The surface covered by this binder was a helical patch of EngB, a probable GTP-binding protein from Erysipelothrix, where methionine and aromatic side chains lay among charged and polar ones. Every structure and binding effect described here came from computation rather than measurement.

Target sequence: MAWNTQDAHLIISAAHASQFPETHQKEIVMVGKSNVGKSSIINALTNRKKLAYVGQRPGKTRLINFYHINDSLLLTDVPGYGFANRSKKEQADYGILMDGYFELRHPSIMMILVDIRRGIAGEDEMMIEFAEYNKIDYCIVLTKTDKLSNSKIVSTKRKIENNYLVPVFTFSSLKNETVEPIIEGLQDMLDR

Starting sequence of the 64-residue minibinder: MRRRRRRRRRSILFLMLMMLLSEARKRKGLTDEEFERYAEEVIRLYEEGDDEKAVEVVDAVENR

Predicted structure:
């Protein structure tokens, strides 16, 4: 799978399933809590400074952003999960939105983004269970790794790899060298 | 056409409802029997497509 990003751009910020693009590309979907750094990793994976900020609109909380990467690849950014600050109705509405997405889309990879200092929590476990149950390949991306020592990063990564038996990557928006291993890992997953 | 959510797969909504009920169980100290009764009701309502009422069950446990 080639990773050319010269034509990378936002296709659409969709509020409804009728707005989902019809494409032939393989799709990578990114999930995680709202503050785990999805915008930073989108910009890093597309070699852009502000692509992800174009897809955000003030006052909108339920948009799915579809990014064209190249002729073979889409990157999809769904709303972040976070149950502690929301009513049960709002949390259920998130589930409904996500079920609608997966009914119509069949991503090849789910990237589950986790702040390395917080670790895998109940919502992340729920997404892992969903991916396993529906046979969606997934990986875990530990974000904000610049906040920990290298020794702690390595031990945390190893523990998660041993527990979940899937690819685990590390990312920091402050460390450009973290980007290429992620791209290579995603290419390996897409080429299986 | 089939209703995919109710008949074919565990859904994100269902997994969220069960996770939320489990957290409410811990906070409210439900017995195993109480939890099982609420879980059965949530499952029934979800499978019937009554998502709003399934959410109301979880909310009622939370507000006990």
């Amino acid at each position: 799978m080639a990773w050319n990003t010269q034509d990378a751009h936002l296709i659409i910020s969709a509020a409804h399933a009728s707005q989902f693009p019809e494409t032939h590309q393989k799709e990578i979907v990114m999930v995680g809590k709202s503050n785990v750094g999805k915008s930073s990793i989108i910009n890093a994976l597309t070699n852009r400074k502000k692509l992800a900020y174009v897809g955000q609109r003030p006052g909108k909380t339920r948009l799915i952003n579809f990014y064209h990467i190249n002729d073979s690849l889409l990157l999809t950014d769904v709303p972040g999960y976070g149950f502690a600050n929301r009513s049960k109705k709002e949390q259920a509405d998130y589930g409904i939105l996500m079920d609608g997405y997966f009914e119509l889309r069949h991503p090849s990879i789910m990237m589950i983004l986790v702040d390395i200092r917080r670790g895998i929590a109940g919502e992340d476990e729920m997404m892992i269970e969903f991916a396993e149950y529906n046979k969606i390949d997934y990986c875990i991306v530990l974000t904000k790794t610049d906040k920990l020592s290298n020794s702690k990063i390595v031990s945390t990564k190893r523990k998660i790899e041993n527990n979940y038996l899937v690819p685990v990557f590390t990312f920091s928006s402050l460390k450009n060298e973290t980007v290429e291993p992620i791209i290579e890992g995603l290419q390996d997953m897409l080429d299986r | 056409m089939r209703r995919r959510r109710r008949r074919r797969r565990r859904s994100i909504l269902f997994l969220m409802l069960m996770m939320l009920l489990s957290e409410a169980r811990k906070r409210k100290g439900l017995t195993d029997e109480e939890f099982e009764r609420y879980a059965e009701e949530v499952i029934r309502l979800y499978e019937e497509g009554d998502d709003e009422k399934a959410v109301e069950v979880v909310d009622a446990v939370e507000n006990r």

The binder laid its first helix along the patch, with the preceding loop near target Tyr133 and its third helix beside target Lys88. Each variant was made from the parent, the best design up to that point, and compared with it. All mutations were in the binder.

The first variant combined Arg4Lys and Leu13Trp. Arg4, in the loop, had no lasting contact, while Leu13, in the first helix, lay against target Ala92, Gly95 and Ile96. By prediction, the variant probably bound far worse than its parent. Trp13 kept a backbone hydrogen bond to target Asp99 but lost Ile96, and contacts farther along the helix disappeared. The indole may have been too bulky here, although Lys4, still away from the target, was not tested separately.

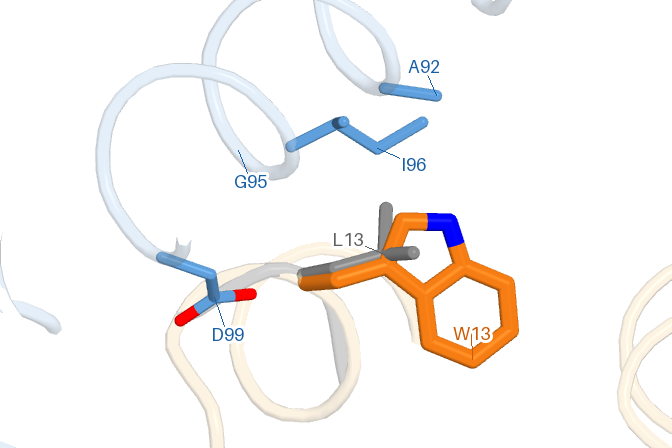
Leu13Trp beside target Ala92, Gly95, Ile96 and Asp99, with the old side chain gray, the new one orange and target residues blue. Each close-up shows one of several predicted models, with close polar atoms joined by dashes; only those that persist from model to model count as bonds in the text.

Next came Arg9Ala, Leu15Tyr and Asp51Gly. Arg9 and Asp51 only grazed the target, whereas Leu15, in the first helix, rested on target Met126, Glu129 and Phe130. The modelled binder plausibly bound worse. Ala9 reached Glu129, but Tyr15 retained only Met126. Its hydroxyl may have suited the site poorly, or glycine may have loosened the third helix.

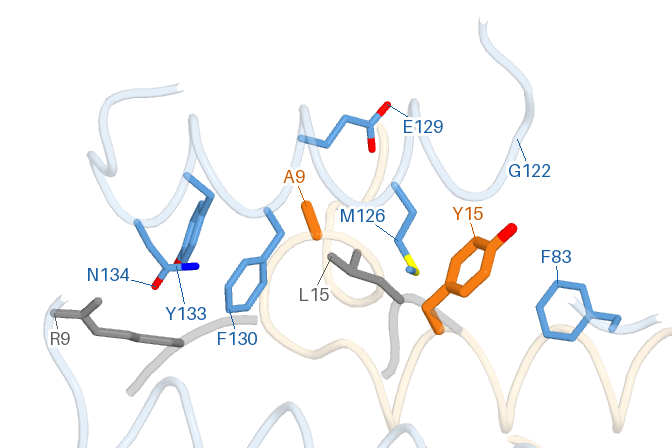
Leu15Tyr and Arg9Ala near target Met126, Glu129, Phe130 and Tyr133.

Ile12Phe, Met16Arg and Met19Ile all altered the first helix. Ile12 sat among target Met98, Phe102, Met127 and Phe130; Met16 touched target Gln91, Tyr94 and Met126; and Met19 touched target Phe83, Gly122 and Glu123. In the computed complex, binding was far less favorable. No reliable pose emerged, so added bulk and a buried charge were only possible explanations.

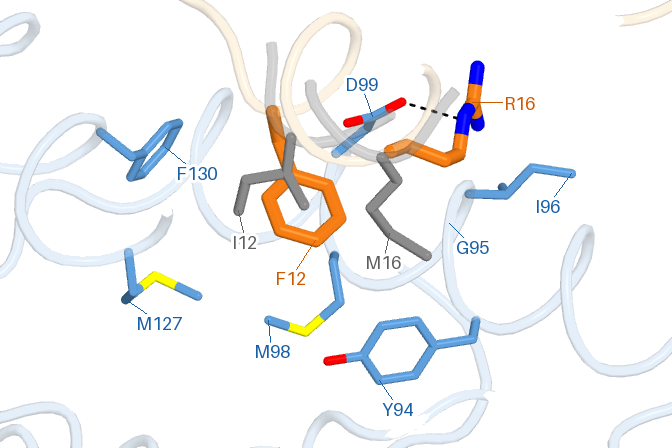
Ile12Phe and Met16Arg with target Tyr94, Met98, Met127 and Phe130.

Glu62Arg reversed a charge on the third helix that only brushed target Lys88. The mutation was predicted to reduce affinity. Arg62 hydrogen-bonded to the backbone of target Ala84, but binder Val58 lost touch with Lys88. A positive side chain was presumably a poor neighbor for that lysine.

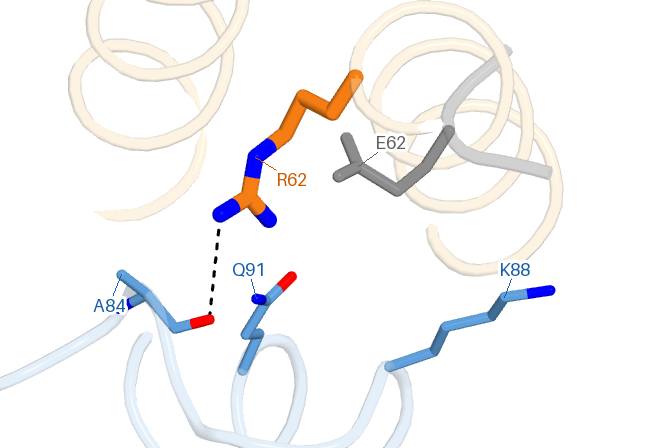
Glu62Arg near target Ala84, Lys88 and Gln91.

Arg4Tyr and Arg9Ser, at loop positions with little or no contact, were joined by Ile12Arg, within the target's cluster of methionines and phenylalanines. The models suggested a far less potent binder. It could not be placed with confidence, perhaps because burying arginine among nonpolar groups costs it the water around its charge.

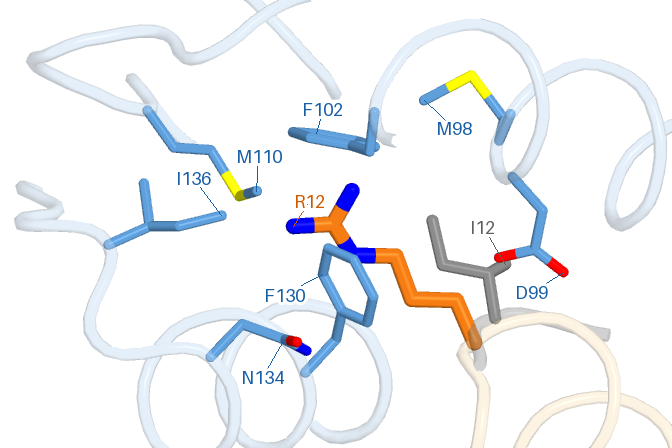
Ile12Arg, laid onto the parent's pose, with target Met98, Phe102 and Phe130.

Arg4Tyr and Arg9Ser were then paired with Leu13Ala, shortening the side chain that covered target Ala92, Gly95 and Ile96. This variant probably bound worse than the parent, according to the prediction. Neither loop residue engaged the target, and Ala13 kept only Gly95 and its backbone bond to target Asp99. Lost nonpolar contact was a likely cost. Because the same loop mutations still allowed a pose here, Arg12 became the main suspect in the previous variant.

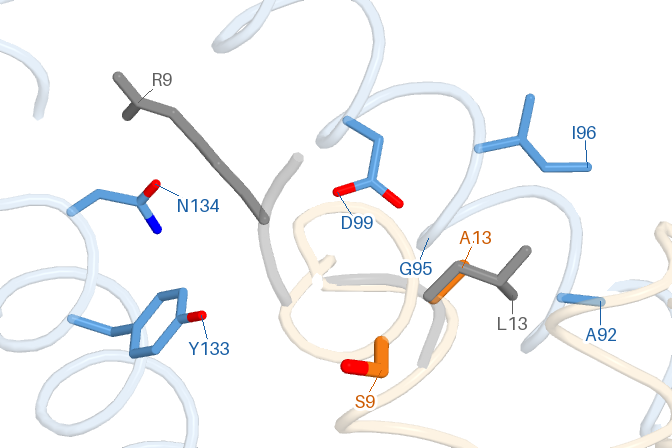
Leu13Ala and Arg9Ser with target Ala92, Gly95, Ile96 and Tyr133.

Ile12Phe was also made alone, replacing the branched side chain that met target Met98, Phe102, Met127 and Phe130. The resulting model plausibly bound far worse. Phe12 kept those partners and added target Tyr94 and Met126, but the binder shifted: its Leu13 left target Ala92 and Ile96, and its Met16 left target Gln91. The ring apparently fitted only by displacing the helix, so a residue could gain contacts while the interface suffered.

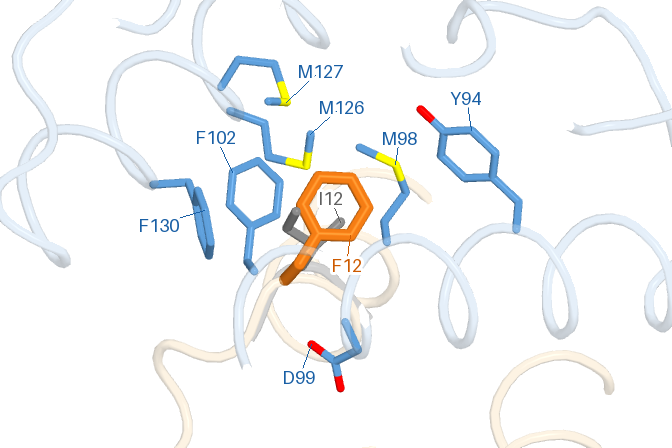
Ile12Phe among target Tyr94, Met98, Phe102, Met126, Met127 and Phe130.

Met16Phe, Leu20Ile and Glu36Arg followed. Met16 lay on target Gln91, Tyr94 and Met126, Leu20 on target Lys88 and Gln91, and Glu36, in the second helix, outside the interface. Computed binding was far less favorable than the parent's. Without a dependable pose the cause stayed open, though a rigid ring might not fit where flexible methionine had.

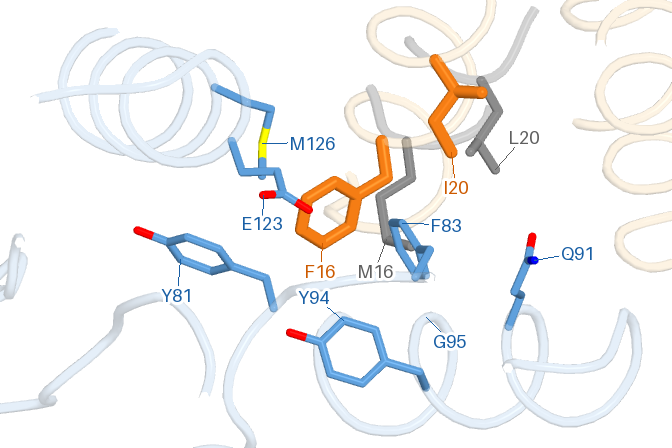
Met16Phe and Leu20Ile near target Phe83, Gln91, Tyr94 and Met126.

Arg10Asn changed the loop residue that leaned on target Tyr133. It was predicted to enhance affinity, and the variant became the parent. Asn10 kept Tyr133 and hydrogen-bonded to target Asn134 through both backbone and side chain. A short amide, able to donate and accept hydrogen bonds, seemed well matched to this polar edge.

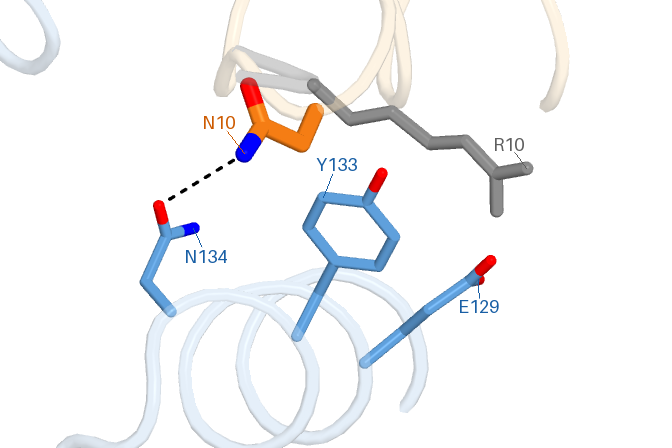
Arg10Asn beside target Glu129, Tyr133 and Asn134.

Leu13Phe, Leu15Gln and Met16Glu were tried on this parent. Leu13 covered target Ala92, Gly95 and Ile96, Leu15 met target Met126, Glu129 and Phe130, and Met16 now touched target Phe83, Gln91 and Met126. Together the mutations were expected to make binding far less potent. No trustworthy pose resulted; crowding at 13 and polar groups on the helix's nonpolar face could each have contributed.

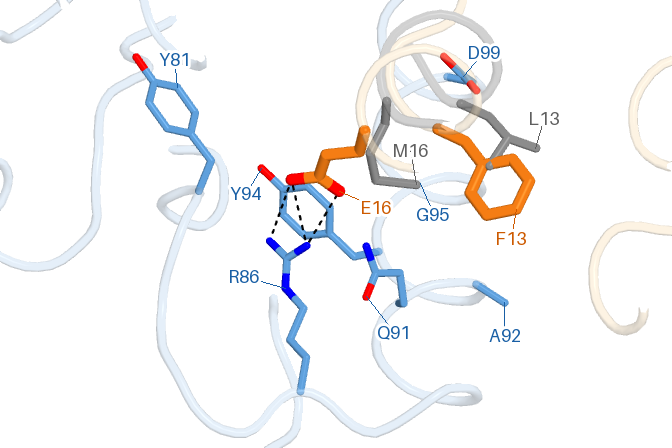
Met16Glu and Leu13Phe with target Gln91, Ala92, Tyr94 and Gly95.

Asn10Glu and Leu15Gly replaced the partner of target Tyr133 and Asn134 and the leucine lying on target Met126, Glu129 and Phe130. Relative to the parent, the modelled variant probably bound far worse. Glu10 kept Tyr133 but lost the Asn134 bonds, and Gly15 scarcely reached Met126. New contacts elsewhere did not appear to compensate, and glycine may also have weakened the helix.

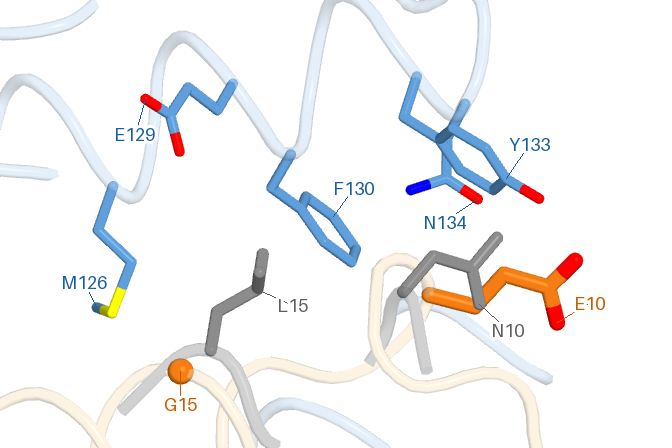
Asn10Glu and Leu15Gly with target Met126, Phe130, Tyr133 and Asn134.

Ile12Glu changed the residue in the target's nonpolar cluster, and Asp59Val a third-helix residue resting against target Lys88. The computed binder plausibly bound far worse, and it had no well-defined pose. A carboxylate would be costly to bury at 12, although removing an acid beside Lys88 might also have mattered.

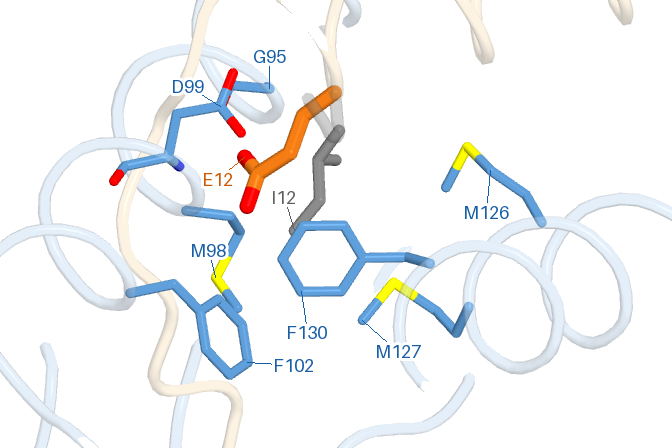
Ile12Glu, superimposed on the parent's pose, among target Met98, Phe102, Met127 and Phe130.

Leu13Ala returned with Asp59Ile, altering contacts with target Ala92, Gly95 and Ile96 and with target Lys88, respectively. In the modelled complex, this variant bound less favorably. Ala13 held Gly95 and Ile96 but not Ala92, and Ile59 only skimmed Lys88. Both alanine variants had thus lost Ala92, suggesting that leucine's reach was useful, though neither isolated the mutation.

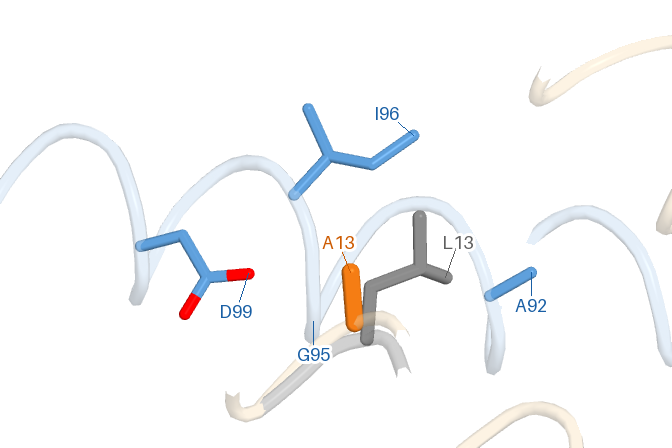
Leu13Ala facing target Ala92, Gly95, Ile96 and Asp99.

Asn10Leu, Leu13Tyr and Glu62Leu came together. Asn10 bonded to target Asn134, Leu13 lay over target Ala92, Gly95 and Ile96, and Glu62 hardly reached target Lys88. The set was predicted to reduce affinity greatly. The pose was too uncertain to assign blame, but leucine lacked the amide at 10, and every aromatic tried at 13 had now appeared in a much poorer variant.

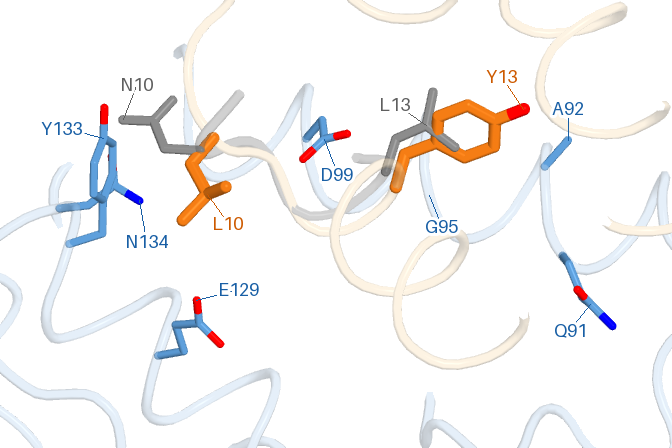
Leu13Tyr and Asn10Leu with target Ala92, Gly95, Tyr133 and Asn134.

Leu20Met and Glu62Asp changed a first-helix residue touching target Lys88 and Gln91 and the acid at the fringe of Lys88. The models suggested a more potent binder, and both mutations passed into the new parent. Met20 kept the same partners, Asp62 formed a salt bridge with Lys88, and binder Ile12 gained target Gly95. The bridge was an attractive explanation, consistent with the result for Arg62, but methionine's share could not be separated.

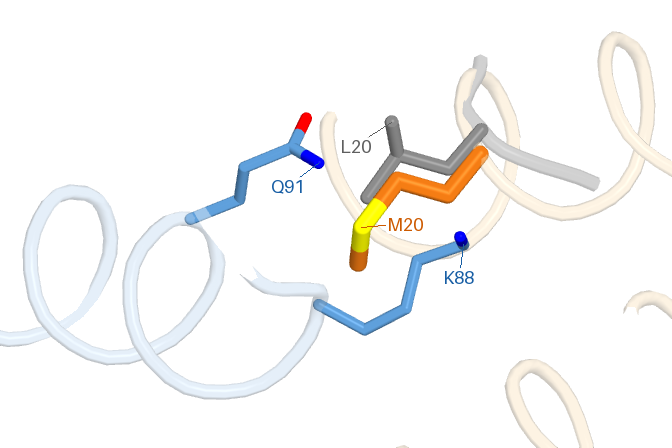
Leu20Met against target Lys88 and Gln91.

Arg3Phe and Ile12Asn altered a loop residue free of the target and the isoleucine enclosed by target Gly95, Met98, Phe102, Met127 and Phe130. By prediction, the variant probably bound far worse, and no convincing pose was found. Asparagine was close to isoleucine in size, so its polarity was the likelier problem.

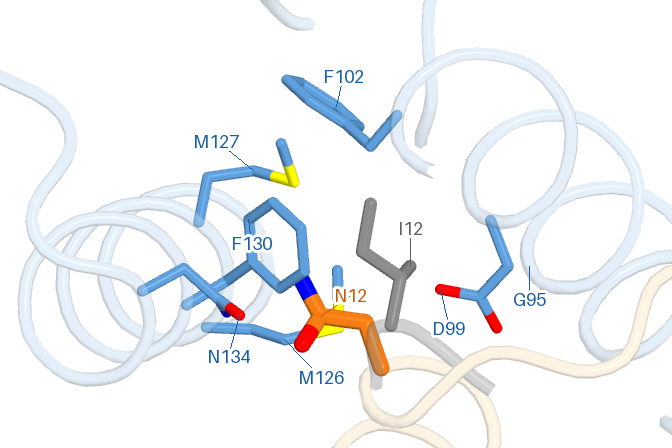
Ile12Asn, overlaid on the parent's pose, with target Gly95, Phe102, Met127 and Phe130.

Ile12Val, Leu15Phe and Glu52Asp were combined next. Ile12 occupied the same cluster, Leu15 by now touched target Met126, Glu129, Phe130 and Tyr133, and Glu52, in the third helix, had no regular partner. The modelled binder plausibly bound better and became the parent. Val12 exchanged target Met127 for Met126, Phe15 kept leucine's partners, and Asp52 formed a salt bridge with target Lys89, although binder Asn10 lost its side-chain bond to target Asn134. Smaller valine may have made room for the ring, which lacked the hydroxyl of the earlier Tyr15, but no mutation could be credited alone.

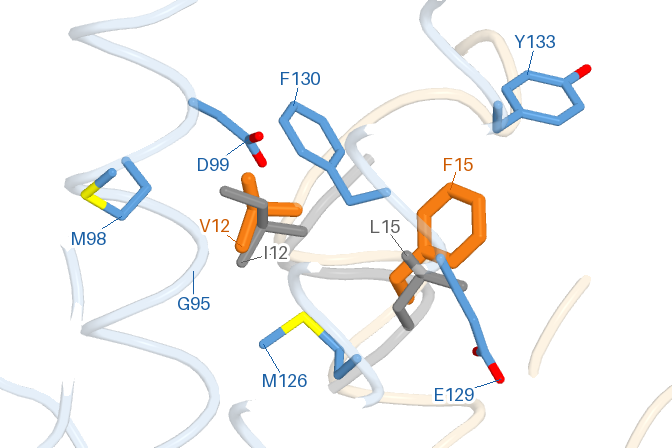
Ile12Val and Leu15Phe with target Met98, Met126, Phe130 and Tyr133.

Val12Thr, Phe15Ser and Glu23Lys all fell in the first helix. Val12 and Phe15 shared target Met126 and Phe130, Val12 also reached target Gly95, Met98 and Phe102, and Glu23 just grazed target Gly122. Computed binding was far less favorable than the parent's. Thr12 gained a side-chain hydrogen bond to target Asp99 and Lys23 a salt bridge with target Glu123, but neither Thr12 nor Ser15 touched Phe130, and Thr12 also lost Phe102 and Met126. The new polar bonds apparently could not replace the nonpolar packing.

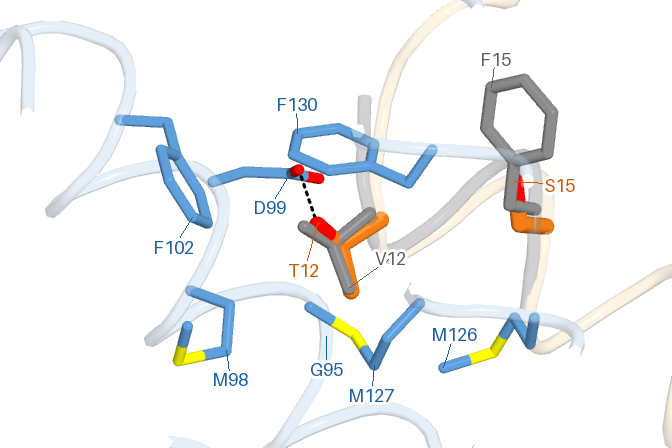
Val12Thr and Phe15Ser with target Asp99, Phe102, Met126 and Phe130.

The best design overall carried Arg10Asn, Ile12Val, Leu15Phe, Leu20Met, Glu52Asp and Glu62Asp. It was predicted to bind far better than the starting design, with a confidently modelled interface.

Final sequence: MRRRRRRRRNSVLFFMLMMMLSEARKRKGLTDEEFERYAEEVIRLYEEGDDDKAVEVVDAVDNR

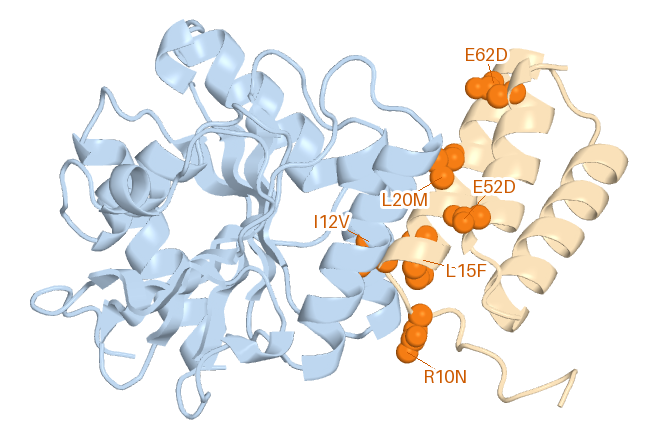
The whole final complex, with the target pale blue, the binder pale orange and side chains that differ from the start as orange spheres.

Taken together, the predictions favored a nonpolar face on the binder's first helix, sized to each site. Position 12 called for valine or isoleucine against target Met98, Phe102 and Phe130, while position 13 did best with leucine over target Ala92, Gly95 and Ile96; both made backbone hydrogen bonds to target Asp99. Position 15 accommodated leucine or, alongside Val12, phenylalanine against target Met126 and Phe130. Methionines at 16, 19 and 20 completed the face, though alternatives there were tested only in combination.

At the edges, the models favored asparagine at binder position 10, beside target Tyr133 and Asn134, and aspartates at 52, 59 and 62, facing target Lys88 and Lys89. They disfavored phenylalanine at 12 and arginine at 62, each tested alone. On the less direct evidence of combined mutations, they also argued against aromatics or alanine at 13, glycine at 15, and polar or charged side chains at 12, 15 and 16.